Nanobody mutations against a Streptomyces DUF317 domain-containing protein

A tryptophan in a target loop was the most distinctive residue of the site, which also took in a short strand and one face of a helix. The target was a DUF317 domain-containing protein from Streptomyces, and the binder was a nanobody of 125 residues. All structures were predicted, and every binding outcome was computed from them rather than measured.

Target sequence: MDAPTARNRPPTHPRIPAPPPPARLALRPPSFPPGPVCGAWWPRSDDLEAELPGLAEAFADQKSRVTRIASHRETWSTAPRTLRVPGHTVQAAWLVSGCDPHSIRLFSRNLRRWDLLVIPPDTVDTTAARLMTAAADPTNHLTASALMAAERRRLPGNDTQ

Starting nanobody: QVQLVESGGGLVQAGGSLRLSCAASGRTISNLDMGWFRQAPGKEREFVAAIGWIGGRTYYADSVKGRFTISRDNAKNTVYLQMNSLKPEDTAVYYCAASNIIGVPVESPKFYDYWGQGTQVTVSS

In silico complex, binder last:
Amino acid sequence: MDAPTARNRPPTHPRIPAPPPPARLALRPPSFPPGPVCGAWWPRSDDLEAELPGLAEAFADQKSRVTRIASHRETWSTAPRTLRVPGHTVQAAWLVSGCDPHSIRLFSRNLRRWDLLVIPPDTVDTTAARLMTAAADPTNHLTASALMAAERRRLPGNDTQ
Amino acid sequence: QVQLVESGGGLVQAGGSLRLSCAASGRTISNLDMGWFRQAPGKEREFVAAIGWIGGRTYYADSVKGRFTISRDNAKNTVYLQMNSLKPEDTAVYYCAASNIIGVPVESPKFYDYWGQGTQVTVSS
Repeated sequence: MDAPTARNRPPTHPRIPAPPPPARLALRPPSFPPGPVCGAWWPRSDDLEAELPGLAEAFADQKSRVTRIASHRETWSTAPRTLRVPGHTVQAAWLVSGCDPHSIRLFSRNLRRWDLLVIPPDTVDTTAARLMTAAADPTNHLTASALMAAERRRLPGNDTQ
Repeated sequence: QVQLVESGGGLVQAGGSLRLSCAASGRTISNLDMGWFRQAPGKEREFVAAIGWIGGRTYYADSVKGRFTISRDNAKNTVYLQMNSLKPEDTAVYYCAASNIIGVPVESPKFYDYWGQGTQVTVSS
């Protein structure tokens, strides 16, 4: 008898829609001077409309709501100018060049800003854990893209010329 | 850097209660996910309970639901595990763990960056 393999657990759905899953997120403690990123986000898909609500909820306890984002257009499957999250709308700025393609910038109304490494959704969980730890390390000086590049160089059998 | 020190372990009769404490130093726990794991002799380390940084949501292994309660006191920088209705199969070394990564499976030890040295709990029949 084989153990059930429920990769897709069929839900015993309640009558009320389930809340979105929590964002997979790591944030560095406040540090001085600030680094190029203040943490990392590991979305579950490249659909920002599906993924942003969970991220915005994680920032609600920062005494500010995320009201604006800026991100590289090619990171995501769509590029709407506005995105809905629970309780409000987020304005998006989409960049083609001149920005780190592996980062997202979040803003609150109070002009607080968070720059996060965006870890590709299909990243193996041990690699994602290392990237999240590195991005949240208060001594980190690497940009989002530099963090990704450093991780690629350390993978076994990845001999990049 | 976070140091975690467990206390409150000991010998107790089946059906009894213990309260474990995990005192953190070097950093506040207010923005960390906190967990308890245990390891019995000859077995793999297994998840017991976790309490989330955001919202304080609690998680329990099926084997301890209804008997164990995790809580945190941010002012004392301490996490607790209240263990009631103890059974001999609860005998293990109990480890406190912490992570600044949220939204990942809390039962997965690979996402915890900081670990205590453990405290022995022995439940006699």

Residues were numbered sequentially along each chain, not by an antibody scheme. Each candidate was made from the best design so far and compared with it.

1. Applied to this binder, Ser99 to Thr was predicted to benefit binding. Neither side chain at this CDR3 position kept a steady hold on the target, so contacts did not explain the gain. The β-branched threonine may have steadied the base of the loop. It was carried forward.

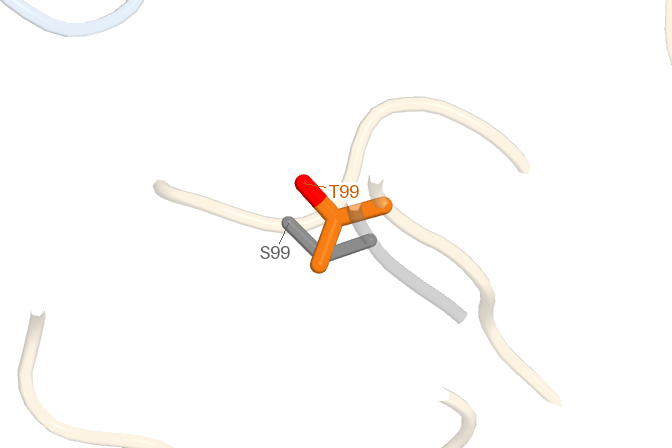
Ser99 to Thr, with no target residue near enough to draw; close-ups show the old side chain in gray, the new in orange and target residues in blue. These views use one predicted model apiece and draw its polar contacts as dashes; some don't hold up in repeat predictions, and the text doesn't count them.

2. Arg27 to Asp, Ile101 to Trp and Ile102 to Val together sent predicted binding sharply downward. In CDR1, Arg27 had rested on target Pro29. In CDR3, Ile101 had packed against target Met132, while Ile102 lay on target Leu25 and hydrogen-bonded to it backbone to backbone. The candidate could not be placed reliably, and no single mutation could be blamed. All were dropped.

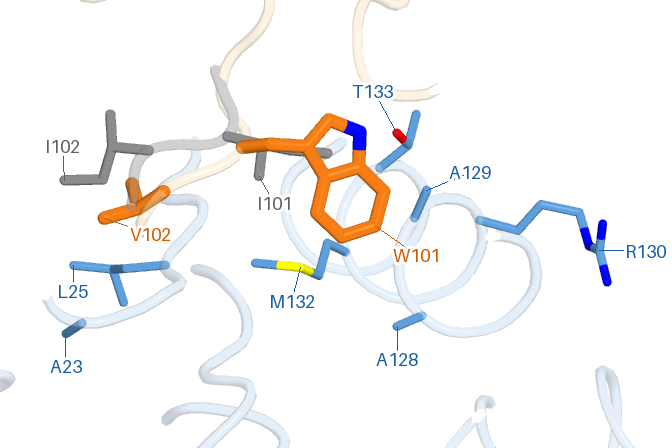
Ile101 to Trp and Ile102 to Val, laid onto the earlier pose, near target Leu25, Ala129, Met132 and Thr133.

3. Benchmarked against the best design so far, Ile54 to Leu ranked about equally for predicted binding. In that design, this CDR2 isoleucine had no lasting target contact. Leucine reached target Asp61, but a hydrocarbon probably gains little beside a carboxylate. Ile54 stayed.

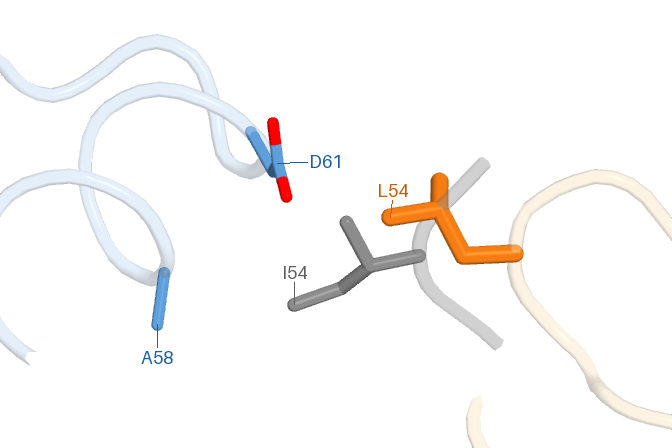
Ile54 to Leu, with target Ala58 and Asp61.

4. With Val104 to Thr in place, the target was predicted to be engaged far worse. The CDR3 valine had packed against target Arg24, and the candidate had no dependable binding arrangement. Threonine has nearly the same shape but swaps a methyl for a hydroxyl, which suggested that this spot needed a nonpolar surface. Val104 stayed.

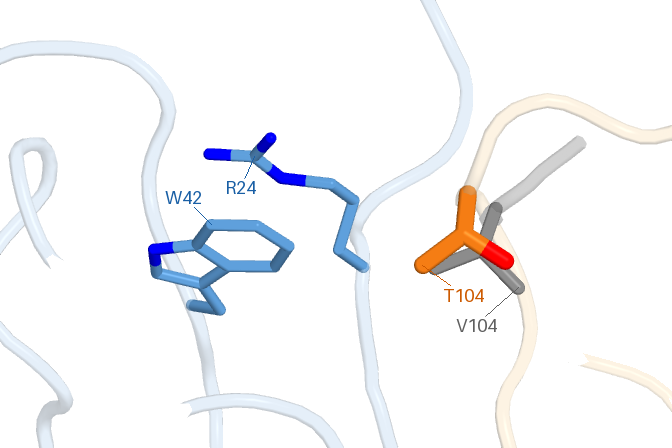
Val104 to Thr, with target Arg24 and Trp42.

5. Asn100 to Asp greatly weakened predicted binding. This CDR3 asparagine had hydrogen-bonded to the backbone of Leu27 in the target strand, and with aspartate the binder's position became uncertain. An amide can donate a hydrogen bond and a carboxylate cannot, so a lost donor or a poorly accommodated charge was a plausible cause. Asn100 stayed.

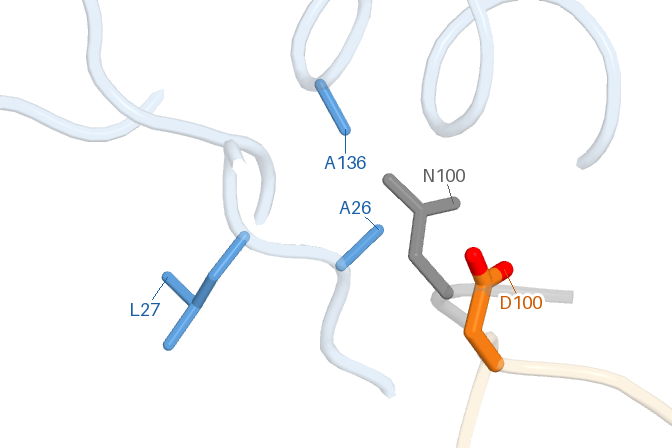
Asn100 to Asp, with target Ala26, Leu27 and Ala136.

6. Ile101 to Val, Gly103 to Asp and Asp113 to Val, all in CDR3, were together predicted to be highly detrimental. Ile101 had leaned on target Met132, the Gly103 backbone had hydrogen-bonded to target Arg44, and Asp113 had packed on and hydrogen-bonded to target Thr133. No trustworthy complex emerged. A side chain at 103 might have crowded the interface, but the effects could not be separated. None was kept.

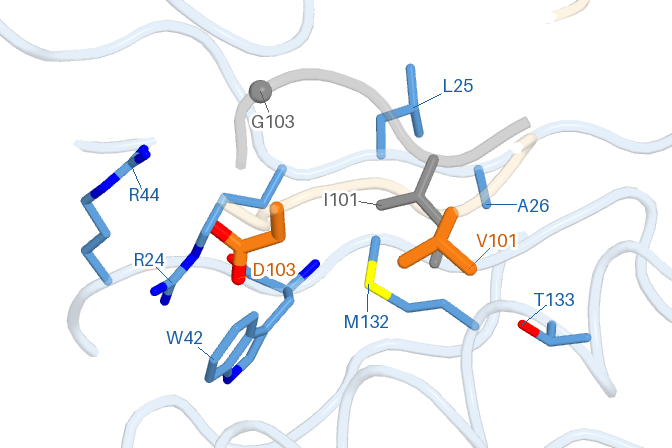
Gly103 to Asp and Ile101 to Val, laid onto the earlier pose, near target Arg24, Trp42, Arg44 and Met132.

7. For Phe111 to Tyr, the direction of predicted binding was downward. The CDR3 phenylalanine had bridged Trp42 in the target loop and Asp125 and Ala129 in the target helix. Tyrosine kept only Ala129, so in this design the added hydroxyl may have unseated the ring. Phe111 stayed.

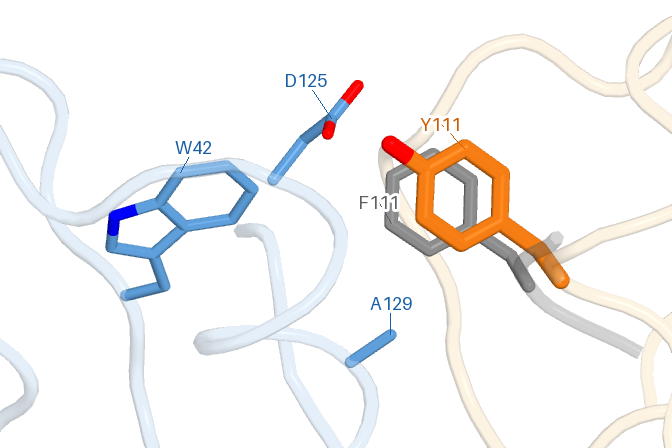
Phe111 to Tyr, with target Trp42, Asp125 and Ala129.

8. Against the best design so far, Asn31 to Leu ranked lower for predicted binding. The CDR1 asparagine had grazed target Pro29 and Pro30, and leucine brushed only Pro30. Such faint contacts hardly explained the loss, though the hydrophobic side chain evidently found little to pack against. Asn31 stayed.

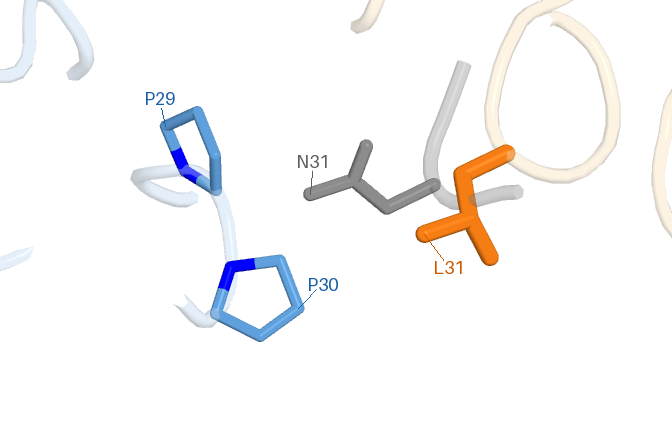
Asn31 to Leu, with target Pro29 and Pro30.

9. With Asp113 to Thr, the binder was predicted to engage the target better. Aspartate had both packed against and hydrogen-bonded to Thr133 on the target helix. Threonine kept the packing, although the hydrogen bond was not seen in this model. A small, uncharged side chain may have been cheaper to shield from water there. Thr113 was carried forward.

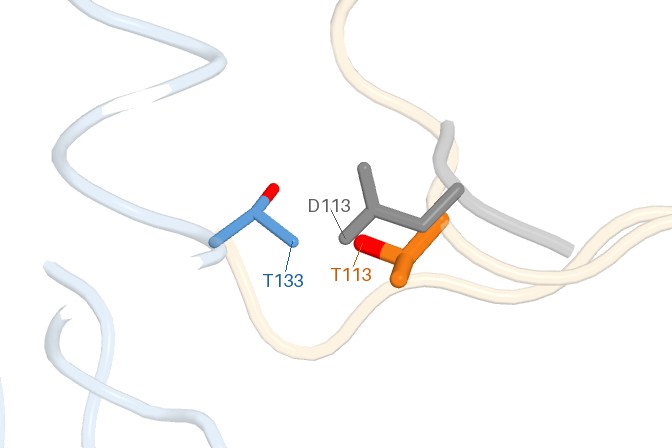
Asp113 to Thr, with target Thr133.

10. Lys110 to Val strengthened predicted binding. The CDR3 lysine had packed against target Asp125 and Thr126 and formed a salt bridge with Asp125. Valine lay against the same residues without the charge pair. Surface salt bridges often contribute little, and a compact side chain may have given similar packing with less flexibility to lose. Val110 was carried forward.

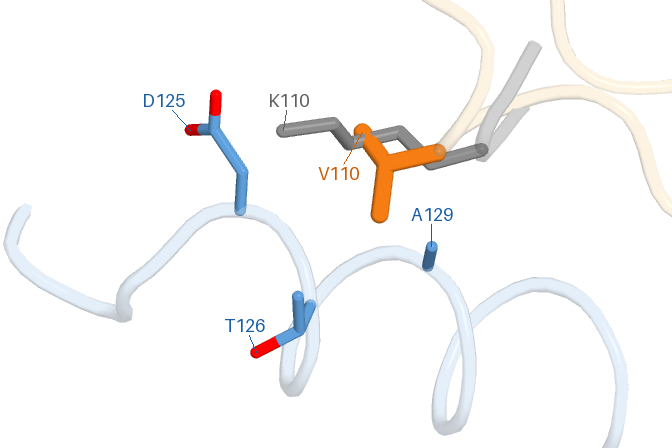
Lys110 to Val, with target Asp125, Thr126 and Ala129.

11. Ile101 to Gly was predicted to be very detrimental to binding. Isoleucine had covered target Met132, whereas glycine only skimmed target Leu25 and Ala26. The binder shifted: its Val104 left target Arg24 for Met132, its Pro105 met target Trp42, and its Val110 lost target Thr126. The isoleucine therefore seemed to hold CDR3 in register as well as supply hydrophobic contact. It stayed.

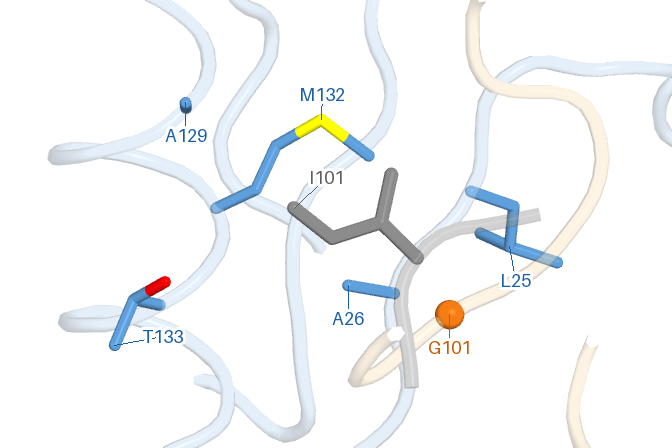
Ile101 to Gly, with target Leu25, Ala26, Ala129, Met132 and Thr133.

12. Gly55 to Arg moved predicted binding in no clear direction. The CDR2 glycine had made no steady contact, and arginine formed a salt bridge with target Asp61. Ordering a long side chain and stripping water from the charges may have cancelled the benefit. Gly55 stayed.

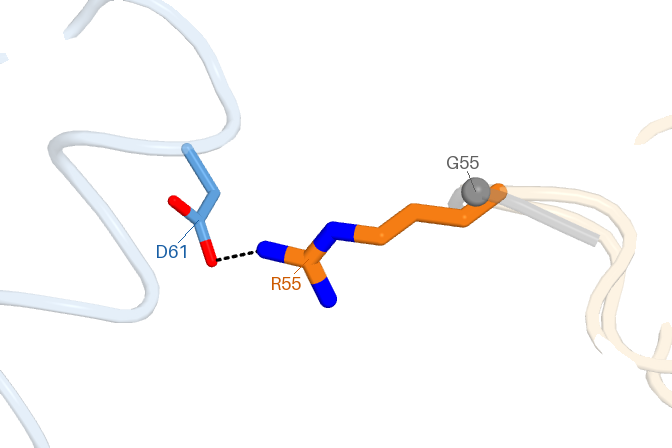
Gly55 to Arg, with target Asp61.

13. Benchmarked against the best design so far, the candidate with Arg27 to His, Asp33 to Asn and Trp53 to Lys ranked higher for predicted binding. In CDR1, Arg27 had by then only grazed target Pro29, and histidine lightly touched both Pro29 and Phe32. Binder positions 33 in CDR1 and 53 in CDR2 had no steady contact before or after. The pose moved, but the contacts did not account for the gain, and no one mutation could be credited. All three were carried forward.

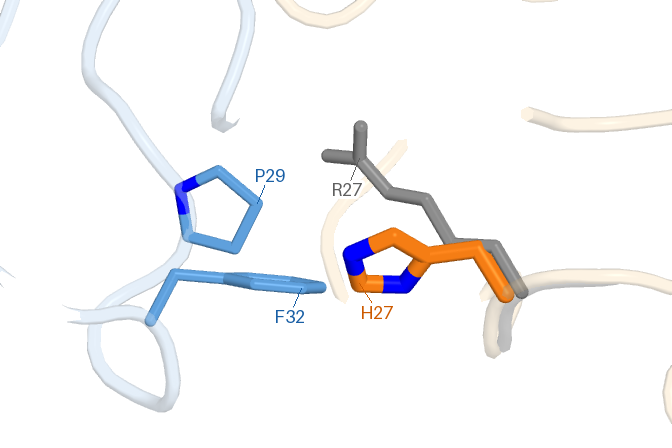
Arg27 to His, with target Pro29 and Phe32.

14. With Phe111 to Ile, the target was predicted to be engaged far worse. Where the ring had packed on target Trp42, Asp125 and Ala129, isoleucine just brushed Ala129, and the binder changed position. Hydrophobicity alone seemed insufficient without the reach and flat face of a ring. Phe111 stayed.

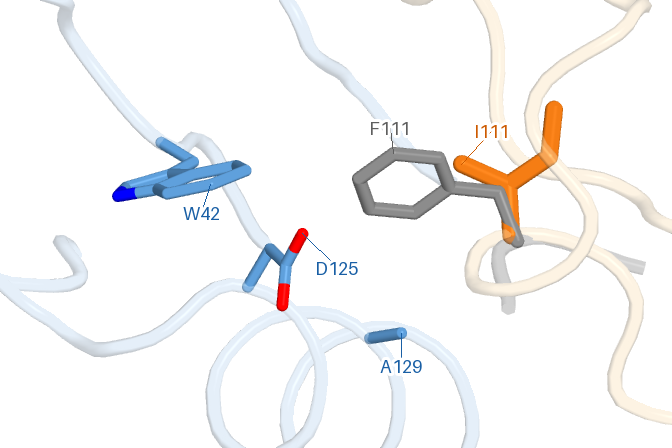
Phe111 to Ile, with target Trp42, Asp125 and Ala129.

15. Phe111 to Tyr, now in the updated design, left predicted binding about as it was. This time tyrosine kept target Trp42 and Asp125 and gave up Ala129. Compared with candidate 7, this suggested that tolerance of the hydroxyl depended on the surrounding binder residues, and perhaps on the ring still reaching Trp42. Phe111 stayed.

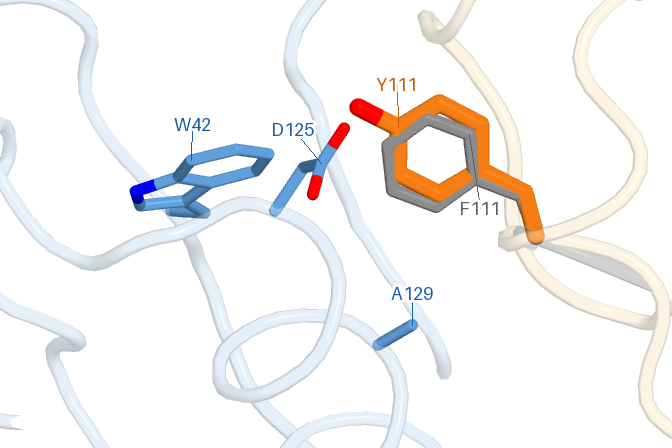
Phe111 to Tyr in the updated design, with target Trp42, Asp125 and Ala129.

16. Applied to this binder, Val104 to Leu was predicted to harm binding severely. Leucine kept valine's contact with target Arg24 and added target Trp42, but the pose shifted. The longer side chain probably displaced the loop. Together with the threonine result, this pointed to a position sensitive to both size and polarity. Val104 stayed.

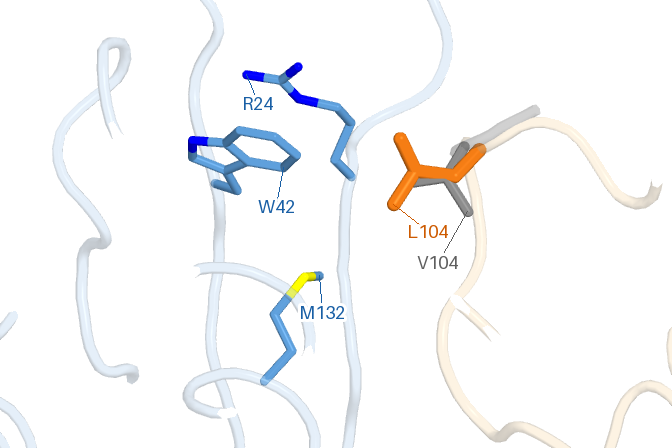
Val104 to Leu, with target Arg24, Trp42 and Met132.

17. For Phe111 to Lys, predicted binding went steeply downward. The ring that had sat against target Trp42, Asp125 and Ala129 was gone, and the binder could no longer be positioned with confidence. Despite the nearby Asp125, a flexible positive side chain apparently could not replace aromatic packing. Phe111 stayed.

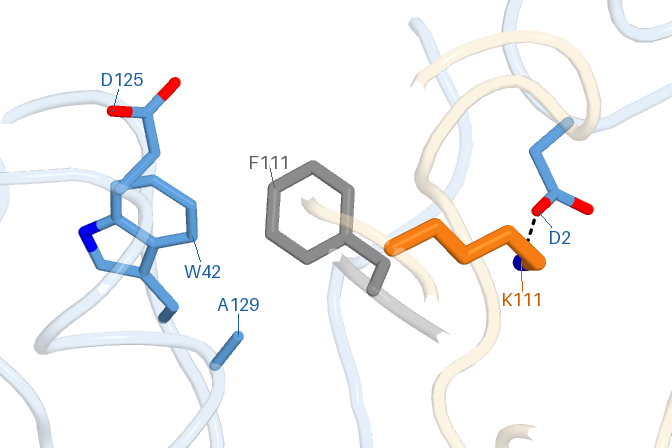
Phe111 to Lys, with target Asp2, Trp42, Asp125 and Ala129.

The best design overall was candidate 13, which carried Arg27 to His, Asp33 to Asn, Trp53 to Lys, Ser99 to Thr, Lys110 to Val and Asp113 to Thr. Its predicted binding was far better than that of the starting nanobody, and its interface was modelled with confidence.

Final nanobody: QVQLVESGGGLVQAGGSLRLSCAASGHTISNLNMGWFRQAPGKEREFVAAIGKIGGRTYYADSVKGRFTISRDNAKNTVYLQMNSLKPEDTAVYYCAATNIIGVPVESPVFYTYWGQGTQVTVSS

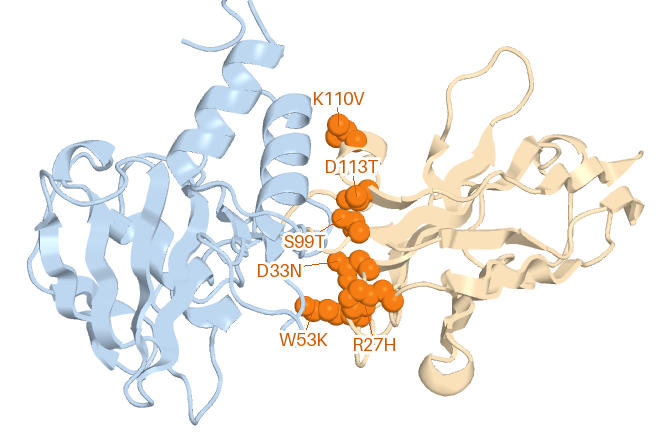
The final complex, with the target in pale blue, the binder in pale orange and side chains that differ from the start as orange spheres.

The predictions favored a binder whose CDR3 carried the interface. Along the target strand, they favored the neutral amide of Asn100 bonded to the Leu27 backbone, with Ile102 paired to Leu25. Binder Gly103 offered its backbone to target Arg44, although neither it nor Ile102 was tested alone. A small nonpolar valine suited position 104 against target Arg24, and binder Val106 rested on target Ala3.

On the target helix, the models favored hydrophobic Ile101 over Ala129 and Met132, and an aromatic ring at 111, most dependably phenylalanine, spanning Trp42, Asp125 and Ala129. Compact, uncharged residues did better than the original charged ones nearby: Val110 against target Asp125 and Thr126, and Thr113, which in the final model both packed on and hydrogen-bonded to target Thr133. Binder Thr99 helped without steady contact.

The predictions disfavored aspartate at binder position 100, glycine at 101, a polar or larger side chain at 104, a non-aromatic residue at 111 and leucine at 31. Reaching from CDR2 to target Asp61 brought no predicted gain, even with a salt bridge.